User: The target is a WGR domain-containing protein from Streptosporangiaceae.

Target sequence: MVRAIGWELHYRDASANSNKVYRVIVTHRLLITNYAKYGALGQFQFQALPSLAQVRDRAVRITTEKERKGYRASRPVTEFEIALDDYSEVCDGDQGVQRHVRQRILDNLLAAAPELTHD

Starting nanobody, numbered sequentially along the chain: QVQLVESGGSLVQPGGSLRLSCAASGRTSDIKTAGWFRQAPGKEREFVAAINLSDGTTNYADSAKGRFTLSRDNTKNTVYLQMNSLKPDDTAVYYCAASRLLTLWTSEILIDYWGQGTQVTVSS

Co-folded model of the target and the binder:
Amino acid sequence: MVRAIGWELHYRDASANSNKVYRVIVTHRLLITNYAKYGALGQFQFQALPSLAQVRDRAVRITTEKERKGYRASRPVTEFEIALDDYSEVCDGDQGVQRHVRQRILDNLLAAAPELTHD
Amino acid sequence: QVQLVESGGSLVQPGGSLRLSCAASGRTSDIKTAGWFRQAPGKEREFVAAINLSDGTTNYADSAKGRFTLSRDNTKNTVYLQMNSLKPDDTAVYYCAASRLLTLWTSEILIDYWGQGTQVTVSS
């Protein structure tokens, strides 16, 4: 198992019929982002960077930009694990990752990270 | 650069109360979330509570829910941890933590600033 951290932001605007989530995952030198309609698998990007510090800084910038656009945290920054075989498929930043690998990584995050409630 | 200074750690009897303070100085506009971790002897440091400094939203560890209240005073750049119904298991060094993220956290990996720690001892 490989350690990771992840969090989720939620944007909802009923007047615009918009209900979407943005997820950020950091593990070693890999940044994973996921953009989806609520409840869907959505689209993934995998970015390998030279260092954990660079991944962390990019993750913060992306999160801050989404927060400025009206996204609010729906799951806090939480530690979880990715299976070693799944990490091996994604660790080089290859975008051709199989759907079931993407689904397992997402499922592990959602099982670990509690939902936050907002009024 | 931000500096965090904790205060309020003390010896207290079981069932007692204690208020911890964490004052921030320096570039405090960079901080968006703040909170507390604790480390008991022989244990790993664990999450206690975190607060979004902008909207006041809080998150608590299960061990803290119902007994601890995290609050903020933005005019003094200070957060407070009110601890009630203290138990011997609450004995630990309490660390103030702060992050540039608005997103609350339970992990220390994205914490940007740490205090030096303040000792809380709950003993009969």
């Amino acid at each position: 198992m490989v350690r990771a951290i992840g969090w989720e932001l939620h944007y909802r605007d009923a007047s615009a019929n918009s209900n979407k989530v943005y997820r950020v995952i950091v593990t070693h030198r890999l940044l994973i982002t996921n953009y989806a309609k609520y409840g869907a698998l959505g689209q993934f990007q995998f970015q390998a960077l030279p260092s954990l510090a660079q991944v962390r800084d990019r993750a913060v910038r992306i999160t801050t930009e989404k927060e400025r656009k009206g996204y609010r945290a729906s799951r806090p920054v939480t530690e979880f694990e990715i299976a070693l075989d799944d990490y091996s498929e994604v660790c080089d930043g290859d975008q051709g990752v199989q759907r079931h690998v993407r689904q397992r990584i997402l499922d592990n995050l959602l099982a670990a990270a509690p939902e936050l409630t907002h009024d | 650069q931000v500096q965090l200074v904790e205060s309020g750690g003390s010896l207290v009897q079981p069932g007692g109360s204690l208020r911890l303070s964490c004052a921030a100085s320096g570039r405090t506009s960079d901080i968006k979330t703040a909170g507390w971790f604790r480390q008991a002897p022989g244990k790993e440091r664990e999450f206690v509570a975190a607060i979004n400094l902008s909207d006041g939203t809080t998150n608590y560890a299960d061990s803290a829910k119902g007994r601890f209240t995290l609050s903020r005073d933005n005019t003094k750049n200070t957060v407070y941890l009110q601890m009630n119904s203290l138990k011997p298991d609450d004995t630990a060094v309490y660390y103030c933590a702060a992050s540039r993220l608005l997103t609350l956290w339970t992990s220390e990996i994205l914490i940007d600033y740490w205090g030096q720690g303040t000792q809380v001892t709950v003993s009969s």

Reply: All structures and binding effects here are computed, not measured.

User: The binder's L102, in CDR3, rests against the target's E67. Does L to R at position 102 undermine what the starting design does well?

Reply: No, it is predicted to keep pace. R102 still lies against E67, but the opposite charges form no salt bridge, which may be why nothing is gained. The starting design remains the baseline.

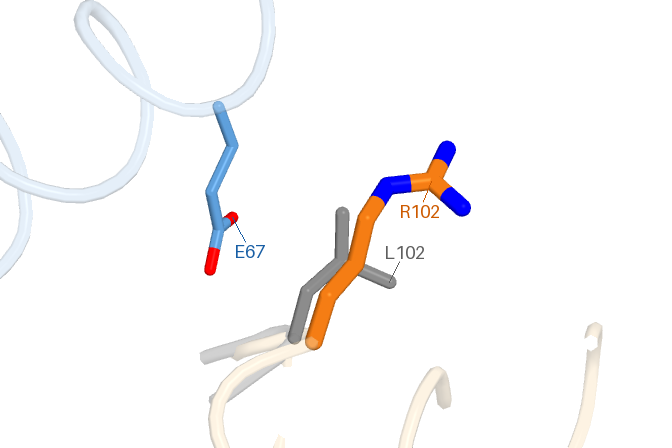
L to R at position 102 beside target E67, with the old side chain gray, the new one orange and the target blue. Each close-up shows one of several predicted models, with close polar atoms joined by dashes; the description keeps to bonds found in a majority of the models.

User: Binder T106 touches target P76 and hydrogen bonds to the V77 backbone through both its backbone and its side chain. Is it true that T to V at position 106 would leave binding unaffected?

Reply: Yes, predicted binding is essentially unaffected. Valine keeps the backbone bond and touches target T78, so the hydroxyl seems dispensable here. The baseline stays.

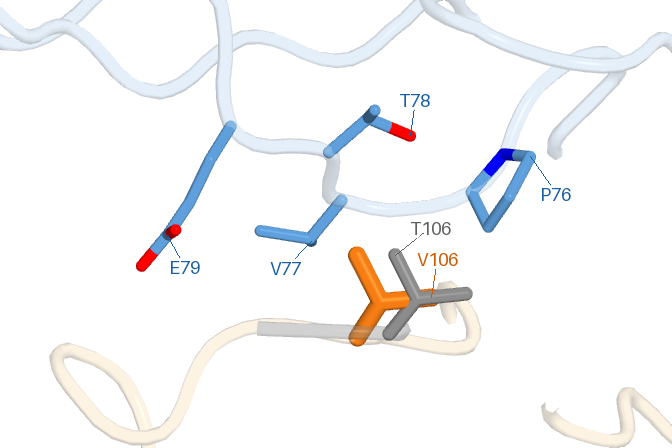
T to V at position 106, with target P76, V77, T78 and E79.

User: Binder L110 nestles among target I5, W7, R56 and V77. With L to F at position 110, would you call the mutant stronger or weaker?

Reply: Weaker, by prediction, so leucine stays. No reliable pose emerges, but the rigid ring may fit this largely nonpolar patch poorly.

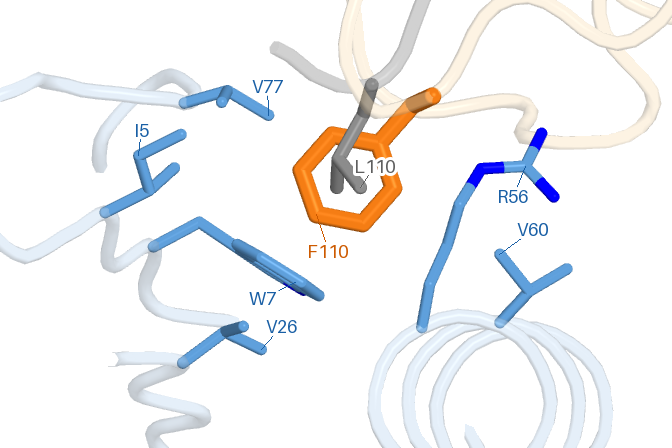
L to F at position 110, with target I5, W7, R56 and V77.

User: Binder L101 lies against V60 and T63 on a target helix. Does L to Y at position 101 undermine the baseline?

Reply: Yes, it undermines predicted binding and is dropped. The mutant's contacts are uncertain, though tyrosine is plausibly too bulky to sit against the helix.

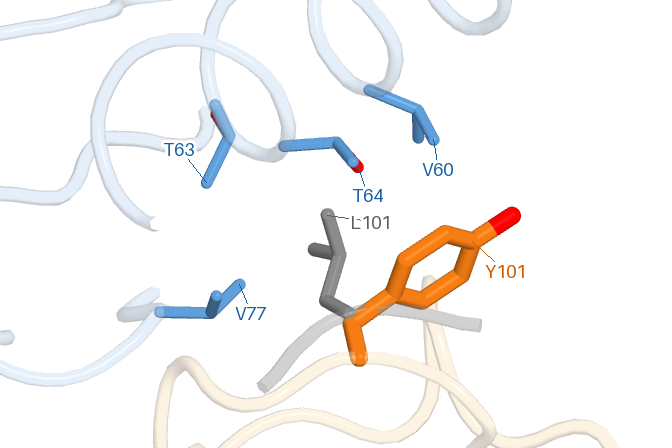
L to Y at position 101, with target V60, T63 and T64.

User: Binder S107 touches target E79, L110 sits in the patch around target W7, and I111 grazes target R56. Would S to G at position 107, L to M at position 110 and I to E at position 111 together leave binding unaffected?

Reply: No, binding is expected to drop, so none is kept. With three simultaneous swaps and no dependable pose, the loss cannot be assigned to any one.

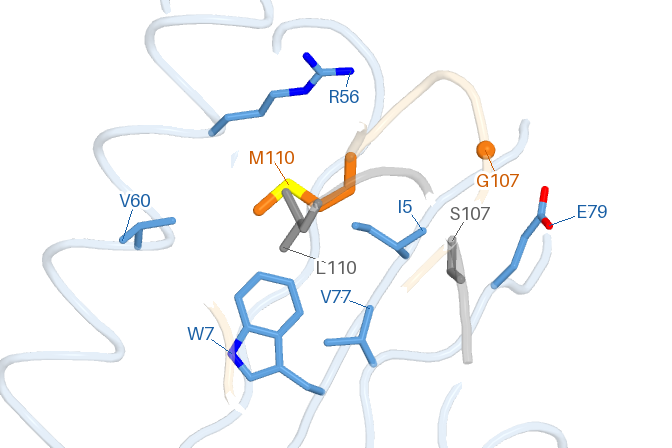
L to M at position 110 and S to G at position 107, with target I5, W7, R56 and E79.

User: Binder I109 contacts I5 and E79 on the target's strands. Would I to P at position 109 make a stronger or weaker binder?

Reply: Weaker in the predictions, with no trustworthy placement, so the baseline holds. Proline restricts the backbone and removes its amide hydrogen, which could distort CDR3.

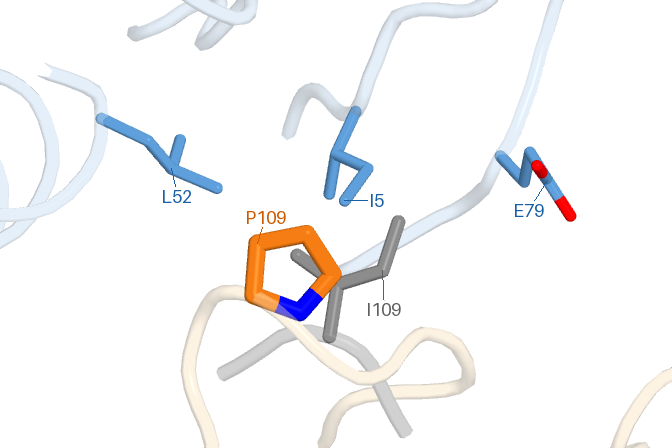
I to P at position 109, with target I5, L52 and E79.

User: Binder L104 makes a backbone-to-backbone hydrogen bond with target V77. Does L to Y at position 104 undermine what the baseline does well?

Reply: Yes, modelled binding suffers, and leucine stays. The new pose is unclear, and a backbone bond alone does not explain why the side chain matters.

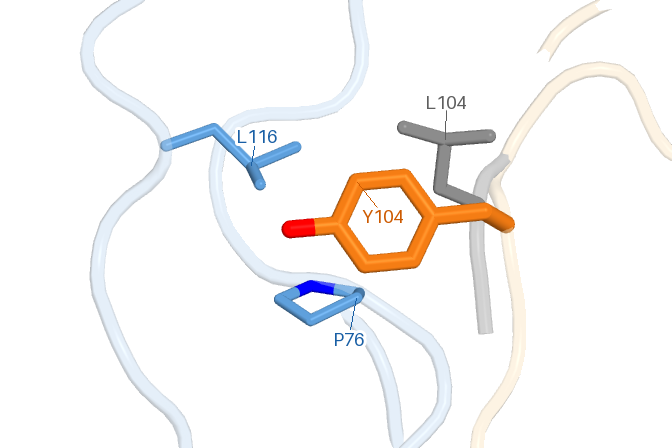
L to Y at position 104, with target P76 and L116.

User: Binder T103 touches target W7 and A73 and hydrogen bonds to E67 through backbone and side chain. Is it true that T to E at position 103 would leave binding unaffected?

Reply: Yes, computed binding is about the same, and the swap is not kept. In a shifted pose, E103 forms a salt bridge with target R72 and a hydrogen bond to the A73 backbone. It also loses the side-chain bond to E67 and puts a like charge beside it, so gains and costs may cancel.

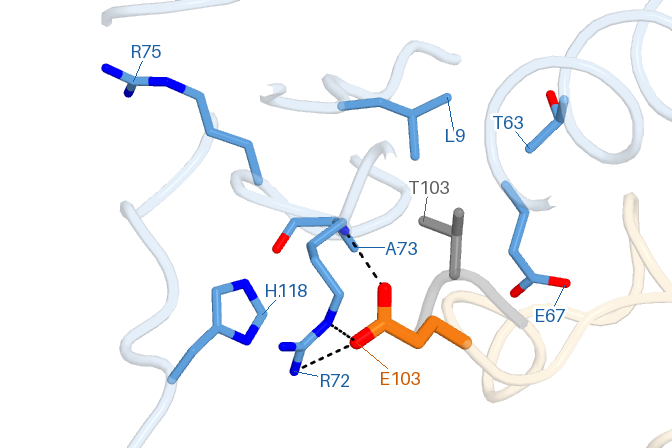
T to E at position 103, with target E67, R72 and A73.

User: Binder W105 leans on target V77. With W to I at position 105, is the mutant stronger or weaker?

Reply: Neither, as predicted binding is comparable and the baseline stands. I105 makes no lasting contact, and the binder shifts, losing two backbone bonds to V77 while its I109 gains one to target R56. The large ring appears nonessential.

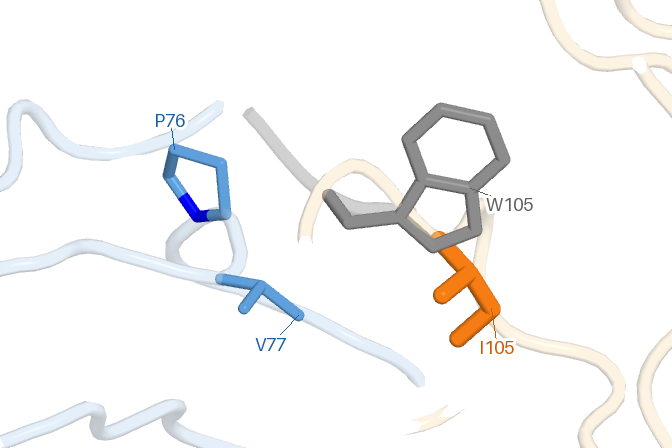
W to I at position 105, with target P76 and V77.

User: Back to binder L101, against target V60 and T63. Does L to T at position 101 undermine the baseline?

Reply: No, it builds on it with a large predicted gain, and this mutant becomes the baseline. T101 touches target T63 and T64 as the pose shifts. Binder L102 reaches target R72, and binder I109 reaches target W7 and V26. Two backbone bonds to target V77 go, as does a close approach of like charges between binder R100 and target R56. The smaller side chain probably lets the whole loop settle more favorably.

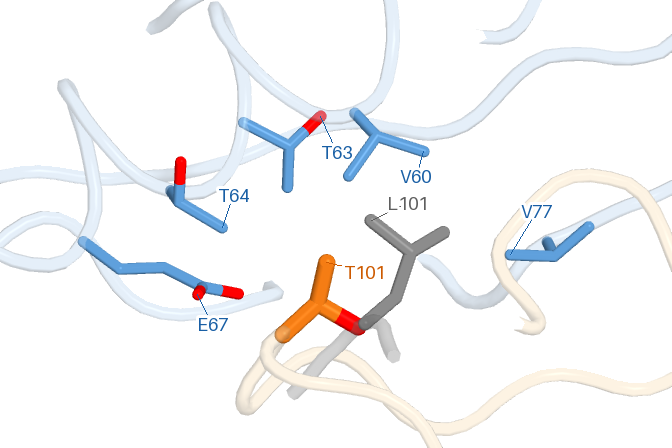
L to T at position 101, with target V60, T63 and T64.

User: In this baseline, binder D112 only brushes target V60. Would D to S at position 112 leave binding unaffected?

Reply: No, predicted binding rises, and S112 joins the baseline. Serine also just brushes V60, so contacts do not explain the gain. Removing a charge near a nonpolar side chain may help.

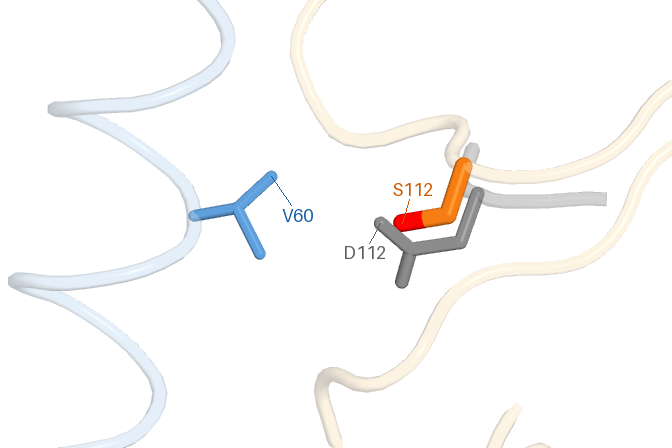
D to S at position 112, with target V60.

User: Binder L102 now touches target E67 and R72, with a backbone hydrogen bond to E67. Would L to R at position 102 make this baseline stronger or weaker?

Reply: Weaker, by prediction, so leucine stays. Arginine keeps the E67 contacts but loses R72, perhaps through charge repulsion. The same swap is neutral in the starting design, which has no such contact to lose.

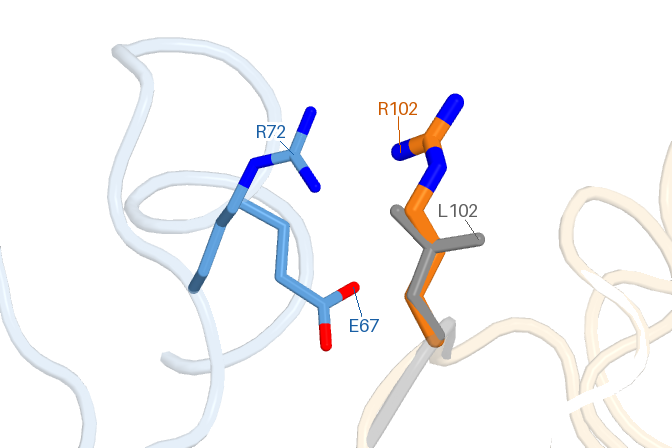
L to R at position 102, with target E67 and R72.

User: Binder I109 now sits against target W7, V26 and R56. Does I to V at position 109 undermine that fit?

Reply: No, it improves predicted binding and is carried forward. V109 keeps W7 and V26 and trades R56 for target I5. One carbon smaller but still branched and nonpolar, valine seems to suit this hydrophobic patch better.

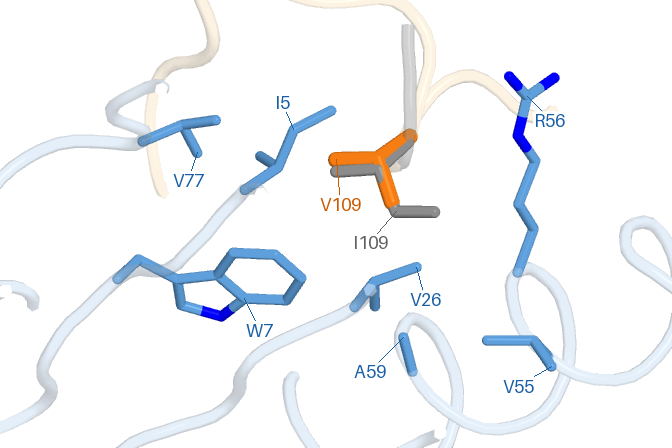
I to V at position 109, with target I5, W7, V26 and R56.

User: Binder T101 touches target V60 and T63, S107 skims target I5 and V77, and V109 meets target I5, W7 and V26. Is it true that T to D at position 101, S to G at position 107 and V to T at position 109 together would leave binding unaffected?

Reply: No, computed binding drops sharply, with no reliable pose, and all three are discarded. Charge against the helix, a looser loop or a hydroxyl in the hydrophobic patch could each contribute, but their effects cannot be separated.

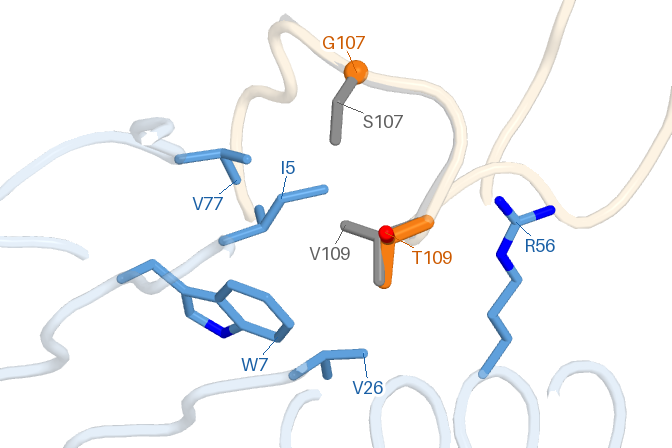
V to T at position 109 and S to G at position 107, overlaid on the baseline's pose, with target I5, W7, V26 and V77.

User: Binder S112 makes only glancing contact with target V60. With S to E at position 112, would you call the result stronger or weaker?

Reply: Weaker, as modelled, so serine stays. Glutamate makes fuller contact with V60, but both acidic residues fare worse than serine here, suggesting that negative charge is unwelcome.

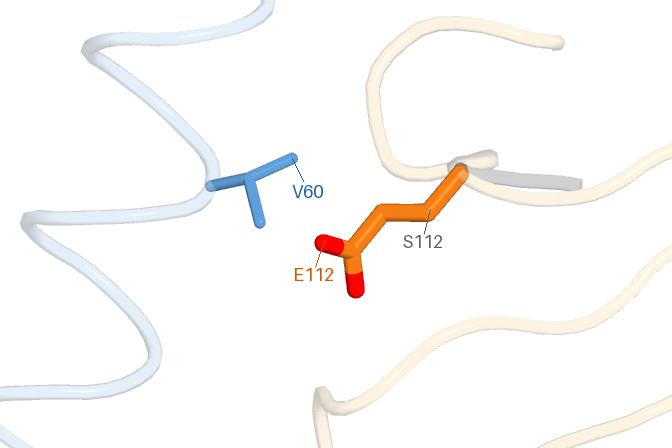
S to E at position 112, with target V60.

User: Binder N52, in CDR2, has no stable target contact, R100 forms a salt bridge with target D57, and S107 skims target I5 and V77. Do N to S at position 52, R to K at position 100 and S to N at position 107 together undermine the baseline?

Reply: No, they are predicted to build on it, and all three are kept. S52 still has no stable contact, and K100 gives up the salt bridge, only grazing target V60, T64 and E67. N107 rests on I5 and hydrogen bonds to target E79. That is a plausible source of the gain, but no mutant isolates it.

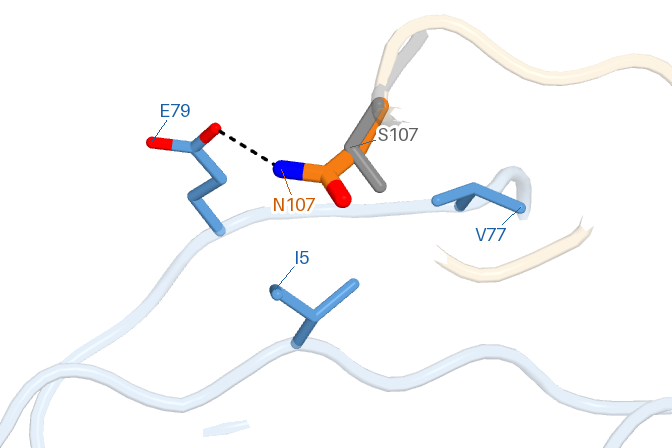
S to N at position 107, with target I5, V77 and E79.

User: Binder L110 now contacts target W7 and V60. Would L to F at position 110 leave binding unaffected in this setting?

Reply: No, expected binding falls steeply, and leucine stays. F110 touches target W7 and V77 but loses V60, while binder T103 loses target A73 and binder V109 loses target I5. The ring probably pushes its neighbors out of place.

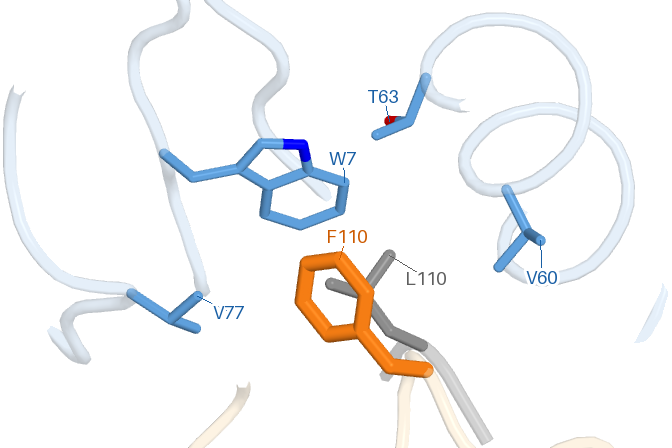
L to F at position 110, with target W7, V60, T63 and V77.

User: Binder T101 rests on target V60 and T63. Would T to H at position 101 give a stronger or weaker binder?

Reply: Far weaker, by prediction, so threonine stays. Histidine keeps both contacts, adds target T64 and hydrogen bonds to E67, yet binder L102 loses target R72 and binder V109 loses target V26. As with tyrosine, bulk here may cost the loop more than local contacts repay.

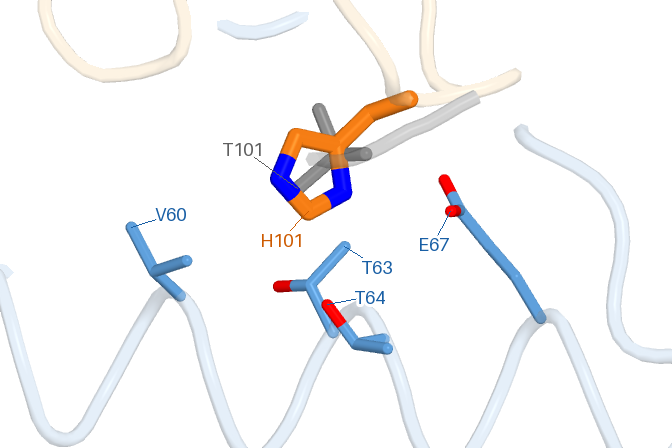
T to H at position 101, with target V60, T63, T64 and E67.

User: Which design comes out best overall?

Reply: The current baseline, which is predicted to bind far better than the start. It carries N to S at position 52, R to K at position 100, L to T at position 101, S to N at position 107, I to V at position 109 and D to S at position 112.

Final sequence: QVQLVESGGSLVQPGGSLRLSCAASGRTSDIKTAGWFRQAPGKEREFVAAISLSDGTTNYADSAKGRFTLSRDNTKNTVYLQMNSLKPDDTAVYYCAASKTLTLWTNEVLISYWGQGTQVTVSS

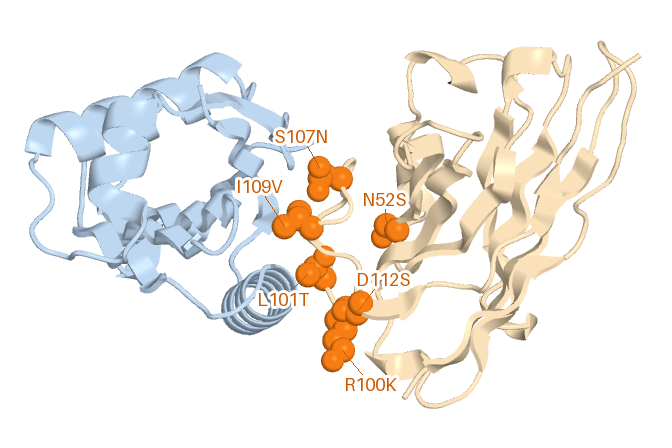
The final complex, with the target pale blue, the binder pale orange and side chains that differ from the start as orange spheres.

User: What does this target want from a binder?

Reply: The predictions favor a CDR3 that fits compact side chains against the target's helix and strands. In the confidently modelled final interface, binder V109 and L110 cover target I5, W7, V26 and V60 with aliphatic groups, a small T101 sits against target V60 and T63, and an uncharged L102 lies along target E67 and R72. Hydrogen bonds surround this core, from binder L102 and T103 to target E67, from T106 to the target's V77 backbone and from N107 to target E79. At binder position 112, small, neutral serine is preferred.

The predictions disfavor aromatic rings at binder positions 101 and 110, tyrosine at 104, proline at 109, acids at 112, and arginine at 102 once that position lies beside target R72. They appear to reward the fit of the whole loop more than extra contacts at any one residue.